# Designing a minibinder for a Deinococcus Sel1 repeat family protein

Target sequence: MKVWVGFLLLLGSAQAESLSDLREAAVQSKPAVQFQLAMQYDLLGFPANAQYWLFRAARGGSGTAQYNLYQRYRTGKTVQQNPQKALRWLKAAACSGLVNAQTQLALELETQDPVQAYLWLLQASKQNYPAALTALEKLQPTIQPLLPTGTETLPLPCSRPT

Starting binder sequence: DVEEMVKKFAEAQTDDEVDAFLKGIVKDEGEAAVEVVKKMSMEEKKDLLQDYIMGAIYEEDDDDEEGFSPASYRRVIRRLKREAKELAE

Folding the sequences together gives this model.
């Protein structure tokens, strides 16, 4: 399915009103709608506007917005490059259940915390994600001697009390 | 609270000051973005300015999750003013 590049859902309706009215409507919208607004602003060449709505969506729990922030911090697109912030948002996206984020997080942790990487790959493999299955197959022989009994029942570090 | 501070900042600016800020904001975004801004109403321009400032504050405060920092607001505003002044030259 091709992405509709010219689609301007909220901005397309801007013909009727001001940007202020569109922004007010988005404040009360679900994170997924805020993410869609962020992507539409990005397509129009307003990355700062996209960034605000992207942060709103990500803080509201949108895994796709969290993964987008990870990519931006990793590459320095529209934000100052920051691997530490990139990793934090990648963890949030993985905790939201996004299988590509879980797989990517496992790859980033592979050398420094291979047990956690293994657990993330197990989680992603439950969704039959091919890249996770391949990575798990490669990691398992290396890590098997390091795994404590009951490792697969260990909690992922997602739900720390706030 | 920080959103209200930023809203009040944008509302306090003259039309010329808003235009100068936006020129600095979009200078690296390409010709299409510049043309879209030229066609905006002043209300739309002030909304764009607010969103830029808020996005920049969120980026600076992203590292502690503790929320708004008055220092981040001041740094963002100072940078915005400096960039607008440099472009006017």
């Amino acid at each position: 399915m091709k992405v509709w590049v010219g689609f301007l859902l909220l901005l397309g309706s801007a013909q009727a009103e001001s940007l202020s009215d569109l922004r007010e409507a988005a404040v009360q919208s679900k994170p997924a709608v805020q993410f869609q607004l962020a992507m539409q602003y990005d397509l129009l060449g307003f990355p700062a506007n996209a960034q605000y709505w992207l942060f709103r969506a990500a803080r509201g729990g949108s895994g796709t917005a969290q993964y987008n922030l990870y990519q931006r911090y990793r590459t320095g697109k529209t934000v100052q490059q920051n691997p530490q912030k990139a990793l934090r948002w990648l963890k949030a996206a993985a905790c939201s259940g996004l299988v590509n984020a879980q797989t990517q997080l496992a790859l980033e942790l592979e050398t420094q915390d291979p047990v956690q990487a293994y657990l993330w790959l197990l989680q992603a493999s439950k969704q039959n994600y091919p890249a996770a299955l391949t990575a798990l197959e490669k990691l398992q022989p290396t890590i098997q001697p390091l795994l404590p009994t009951g490792t697969e029942t260990l909690p992922l570090p997602c739900s720390r009390p706030t | 609270d920080v959103e209200e501070m930023v809203k009040k900042f944008a509302e306090a600016q003259t039309d010329d000051e808003v235009d100068a800020f936006l020129k600095g904001i979009v200078k690296d975004e390409g010709e299409a973005a510049v043309e879209v801004v030229k066609k905006m109403s002043m209300e739309e321009k002030k909304d764009l300015l607010q969103d830029y400032i808020m996005g920049a504050i969120y980026e600076e405060d992203d590292d502690d999750e503790e929320g708004f920092s008055p220092a981040s607001y001041r740094r963002v505003i100072r940078r915005l003013k400096r960039e607008a002044k440099e472009l006017a030259e």

All structures and outcomes here are computational predictions, untested by experiment.

## M54V/A56L

The starting design is the first baseline, meaning the best design so far. In its helix 4, M54 packs against target Y52 and A56 grazes target Q51. What does M54V/A56L do?

Result: The design underperforms in silico and has no reliable pose. Valine may be too short to reach target Y52, or leucine too bulky.

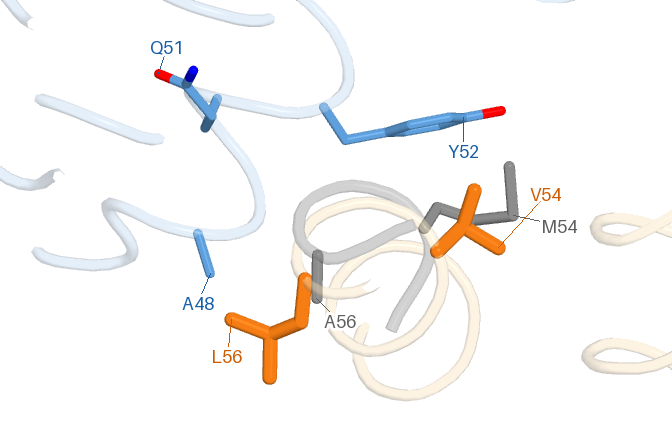
M54V/A56L near target A48, Q51 and Y52, with old side chains gray, new ones orange and target residues blue. Throughout, dashed lines are the polar contacts of just the one model drawn; the text follows the consensus of the predictions, so the two can differ.

## D51L/E65L

Binder D51 forms a salt bridge with target R23, hydrogen-bonds to W53 and rests against Y52. Binder loop residue E65 has no steady contact. How does D51L/E65L fare?

Result: The pair is predicted to be very harmful, leaving the pose uncertain. Leucine cannot make D51's polar bonds, though E65L may also contribute.

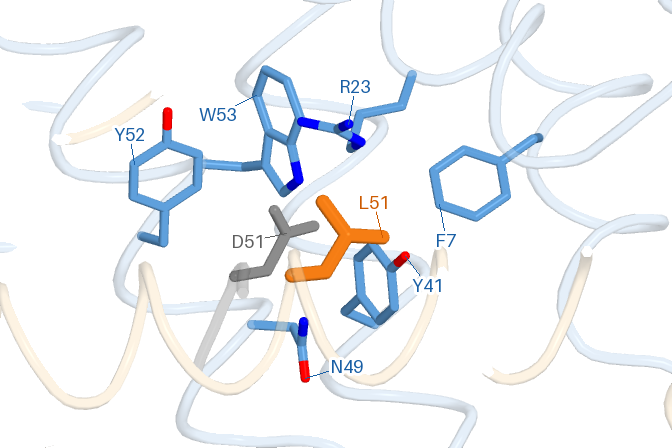
D51L beside target R23, Y52 and W53.

## G55V

Binder G55, in helix 4, hydrogen-bonds through its backbone to target Q51. What happens with G55V?

Result: The design underperforms in silico, with no dependable pose. A branched side chain probably crowds this close approach.

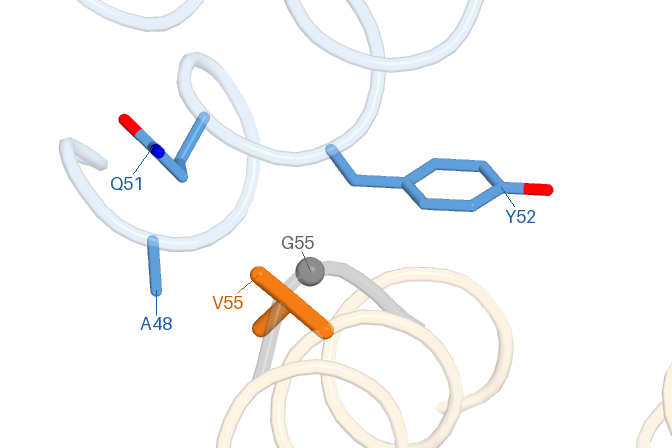
G55V near target A48, Q51 and Y52.

## D51G

What if D51G removes the binder side chain that touches target R23, Y52 and W53?

Result: This design outperforms the baseline in silico and replaces it. Glycine only brushes target A48, N49 and Y52, while binder E59 loses contact with target F55, Q80 and K85. These losses do not explain the gain.

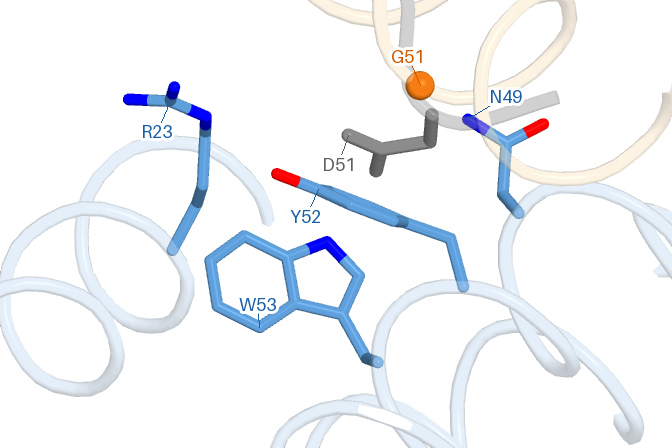
D51G beside target R23, N49, Y52 and W53.

## E31K/Y58L

Binder E31, in helix 3, has no steady contact, while Y58, in helix 4, lies against target Y52 and F55. What does E31K/Y58L change?

Result: The pair is predicted to be helpful and is carried forward. The pose shifts, and L58 packs against target Q51 and F55. Binder F68 now meets target Y52 and F55, and binder E59 regains its hydrogen bond to the target's Q80 backbone. The smaller leucine may make room for F68, but E31K cannot be discounted, even though K31 makes no steady contact.

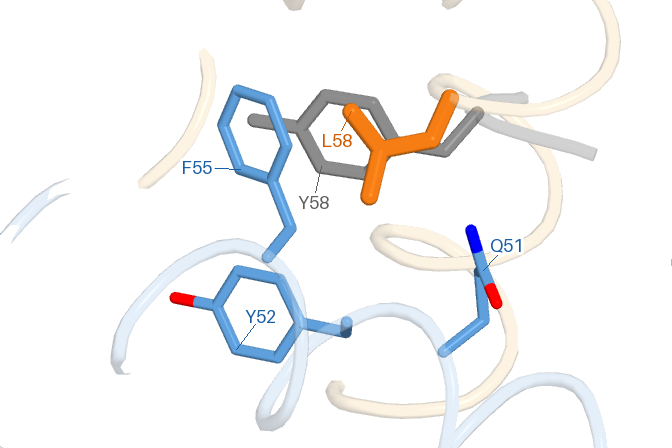
Y58L near target Q51, Y52 and F55.

## L58E

Binder L58 sits against target Q51 and F55. How does the charged substitution L58E compare?

Result: It underperforms badly in silico. E58 still touches target F55 and gains a salt bridge to R59, but the binder loses F68's packing and E59's hydrogen bond. A charge probably suits this aromatic patch poorly, even with a partner nearby.

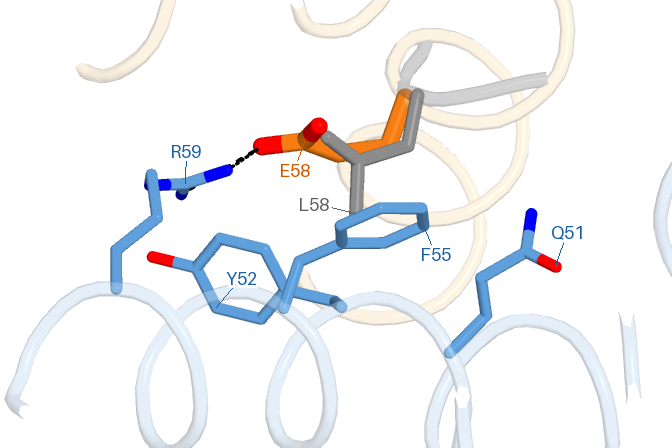
L58E among target Q51, Y52, F55 and R59.

## A33Q/L48M

Binder A33, in helix 3, touches target F46. Binder L48, in helix 4, contacts target Y41 and F46, and its backbone hydrogen-bonds to N49. What follows from A33Q/L48M?

Result: The pair is predicted to be harmless, and the baseline stays. Q33 hydrogen-bonds to the target's L44 backbone and contacts G45 and F46. M48 keeps target F46 and N49 but loses Y41, and binder F68 leaves target Y52. Gains and losses may cancel.

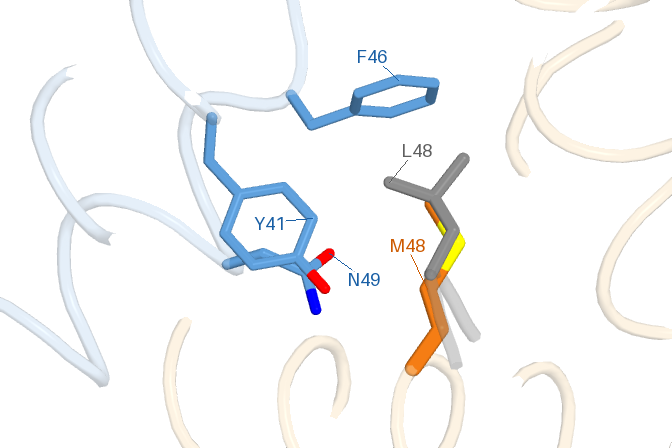
L48M beside target Y41, F46 and N49.

## E29I

Binder loop residue E29 skims target G45 and P47. What is the effect of E29I?

Result: The design matches the baseline in silico and is not kept. Isoleucine packs against target G45 and F46, so extra packing here seems to add little.

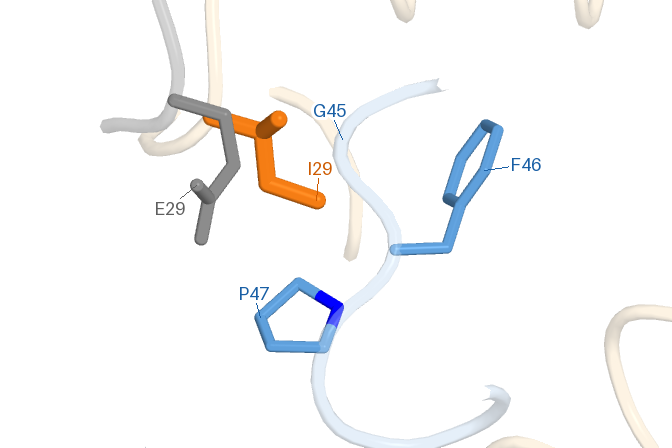
E29I near target G45, F46 and P47.

## E43K/G51D

In the binder's helix 4, E43 grazes target S20, and G51 lightly touches target A48, N49 and Y52. How does E43K/G51D perform?

Result: It outperforms the baseline in silico and takes its place. K43 still only grazes target S20, and binder V36 leaves target F46. D51 nestles among target R23, Y41, N49 and W53, with a salt bridge to R23 and hydrogen bonds to Y41 and W53. Removing this aspartate helped earlier, so the shifted pose may suit it better, though E43K could also account for the gain.

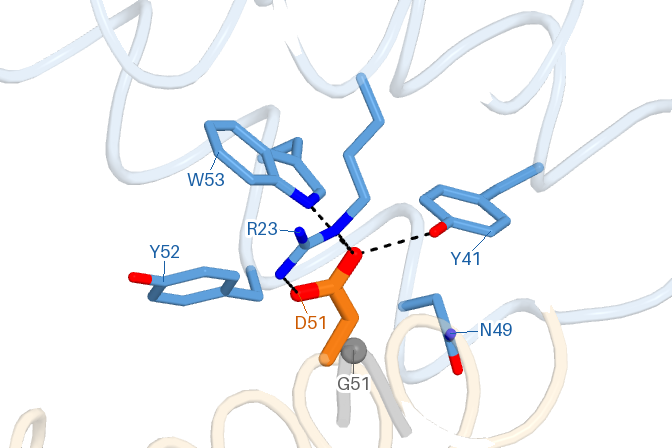
G51D among target R23, Y41, N49 and W53.

## E29G/L48V

Binder E29 skims target G45 and P47, while binder L48 contacts target Y41, F46 and N49. What does shrinking both with E29G/L48V do?

Result: Performance is about level in silico, so the baseline stands. G29 has no steady contact. V48 loses target Y41 but keeps F46 and the backbone bond to N49. Binder I25 also reaches target F46, perhaps compensating.

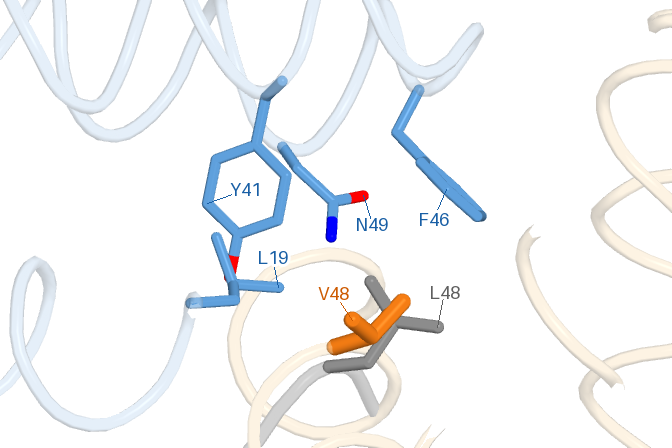
L48V near target Y41, F46 and N49.

## E59A

Binder E59, in helix 4, rests against target V79. How does E59A fare?

Result: The substitution is predicted to be harmless but is not adopted. Alanine still touches target V79, suggesting the charge is dispensable. Binder A33 gains contact with target G45, and binder V36 with target Q15 and A16.

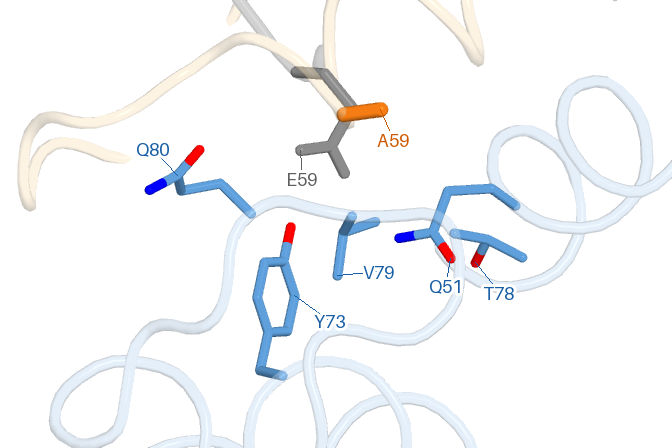
E59A near target V79 and Q80.

## V37M/D51M

Binder V37, in helix 3, packs against target F46, and binder D51 bonds to target R23, Y41 and W53. What happens with V37M/D51M?

Result: The design underperforms severely in silico, and no reliable pose emerges. Like leucine, methionine at 51 puts nonpolar bulk among polar groups. That is a plausible cause, but crowding by M37 is also possible.

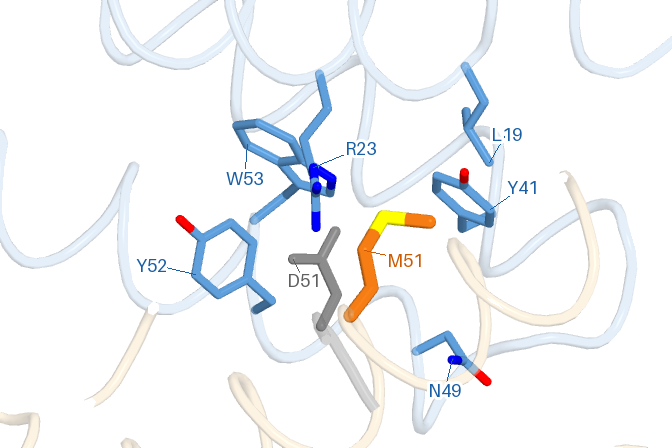
D51M among target R23, Y41, N49 and W53.

## A32R

Binder A32, in helix 3, has no steady target contact. What does the longer side chain of A32R do?

Result: The prediction changes little, and the baseline remains. Arginine reaches target L44, apparently a peripheral contact of little value.

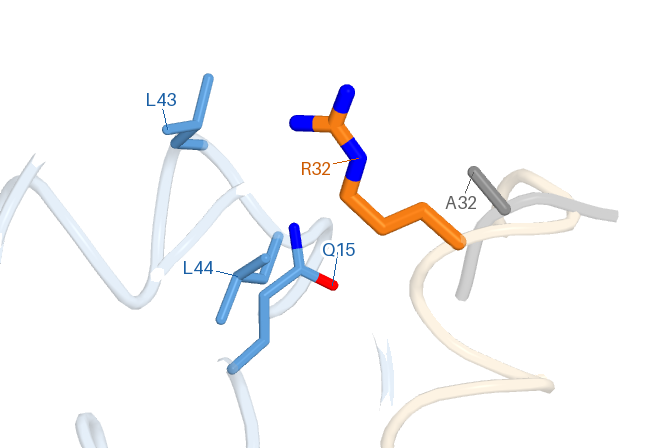
A32R near target Q15, L43 and L44.

## E29G/E59A

Binder E29 lies loosely by target G45 and P47, and binder E59 touches target V79. How does E29G/E59A compare?

Result: The pair is predicted to be harmless and is not retained. G29 brushes target L44 and G45, while A59 keeps V79 and forms a backbone hydrogen bond with Q80. Binder V36 reaches target Q15 and A16, binder E44 hydrogen-bonds to target S20, and binder D51 stops packing against target Y41. Neither glutamate seems essential.

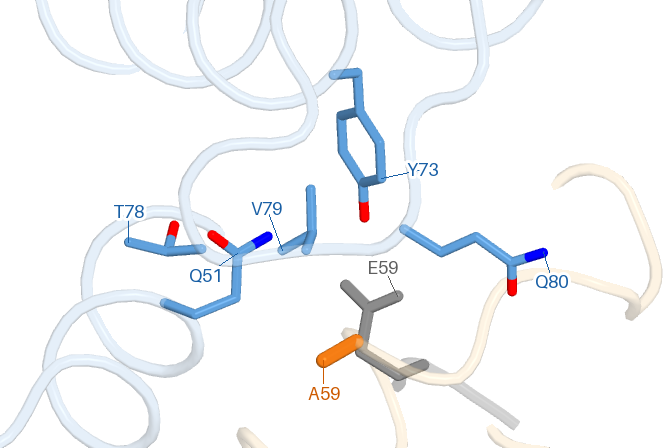
E59A beside target Q51, V79 and Q80.

## E44W

Binder E44, in helix 4, lies against target A16 and S20. What is the effect of E44W?

Result: It underperforms the baseline in silico. Tryptophan touches target A16 and L19 but loses S20. This spot may prefer a smaller or more polar side chain.

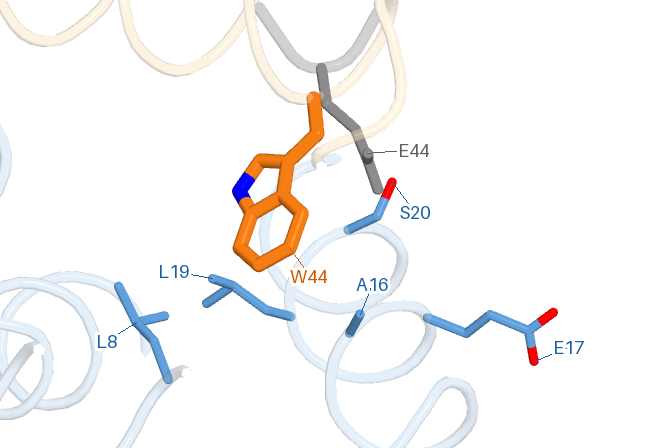
E44W near target A16, L19 and S20.

## M54I/L58Y

Binder M54 packs against target Y52, and binder L58 against target Q51 and F55. What does M54I/L58Y bring?

Result: The pair is predicted to be very harmful, with no trustworthy pose. Like valine, isoleucine branches near the backbone and may fit worse than flexible methionine. The starting design accommodates Y58, but tyrosine could crowd the shifted pose, so either substitution may be responsible.

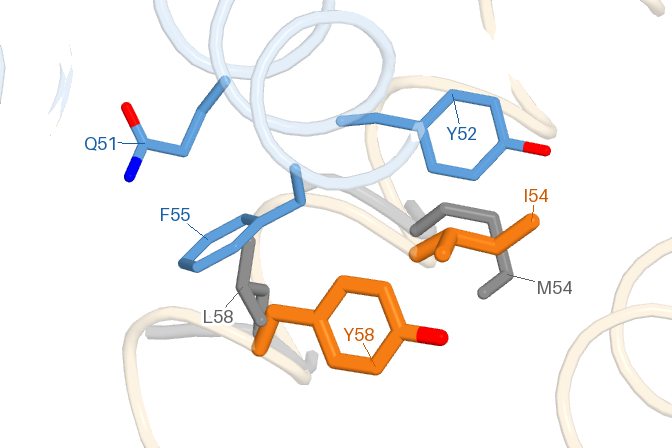
M54I/L58Y against target Q51, Y52 and F55.

## V26L

Binder V26, in helix 2, packs against target F46. How does V26L perform?

Result: It roughly ties the baseline in silico and is not kept. Leucine only grazes target F46, while binder D64 gains a hydrogen bond to target W89. The two changes may offset each other.

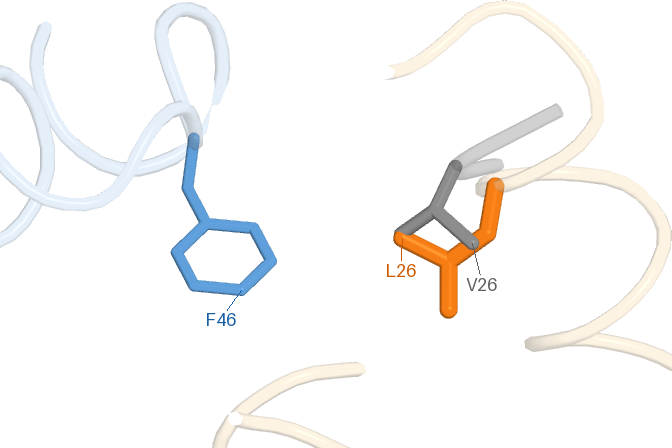
V26L beside target F46.

## E3A/E29K

Binder E3, in helix 1, hydrogen-bonds to target Y52, and binder E29 skims target G45 and P47. What does E3A/E29K do?

Result: Together they are predicted to be harmless, leaving the baseline in place. A3 has no steady contact. K29 hydrogen-bonds to the target's G45 backbone and joins binder I25 against target F46. E3's bond is apparently either minor or compensated.

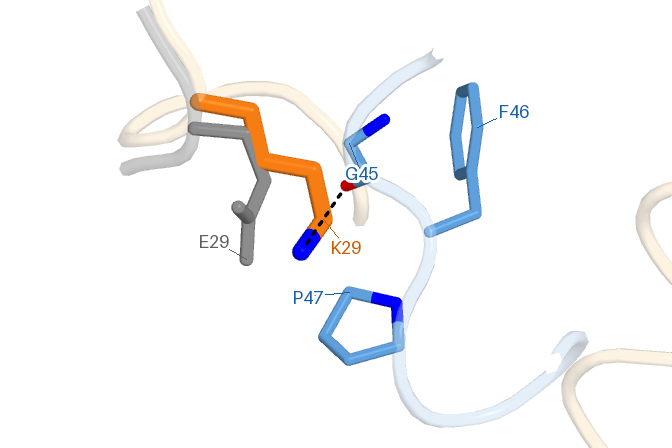
E29K near target G45, F46 and P47.

## The final design

The best design carries E31K/E43K/Y58L, with D51 restored. It far outperforms the starting design in silico, and its interface is predicted with confidence.

Final binder sequence: DVEEMVKKFAEAQTDDEVDAFLKGIVKDEGKAAVEVVKKMSMKEKKDLLQDYIMGAILEEDDDDEEGFSPASYRRVIRRLKREAKELAE

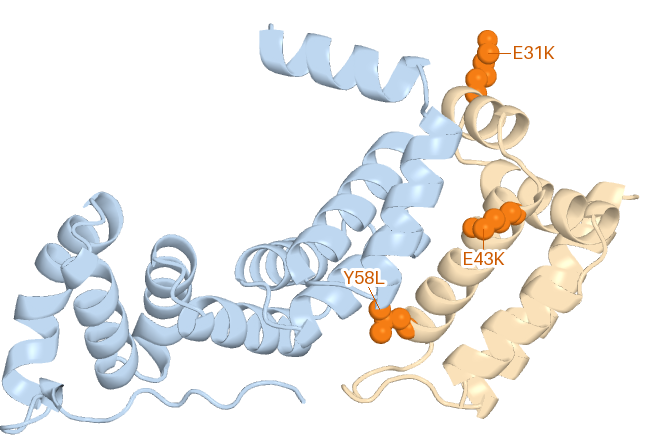
The final complex, with the target pale blue, the binder pale orange and side chains that differ from the start as orange spheres.

## What this target wants from a binder

The predictions favor an interface built on binder helix 4. In the final pose, D47 and D51 form salt bridges with target R23, and D51 also hydrogen-bonds to target Y41 and W53. Glycine can work at 51, but both designs with a large nonpolar residue there fare much worse, each alongside another substitution.

Target Y52 and F55 favor nonpolar partners, supplied by binder M54, L58 and F68. Target F46 is surrounded by binder V26, A33, V37 and L48, with some latitude at 26, 33 and 48. Binder positions 29, 32 and 59 tolerate the substitutions tried, without clear benefit.

The predictions argue against glutamate at binder position 58, tryptophan at 44 and valine in place of G55. Valine and isoleucine at 54 are also suspect, though neither is tested alone.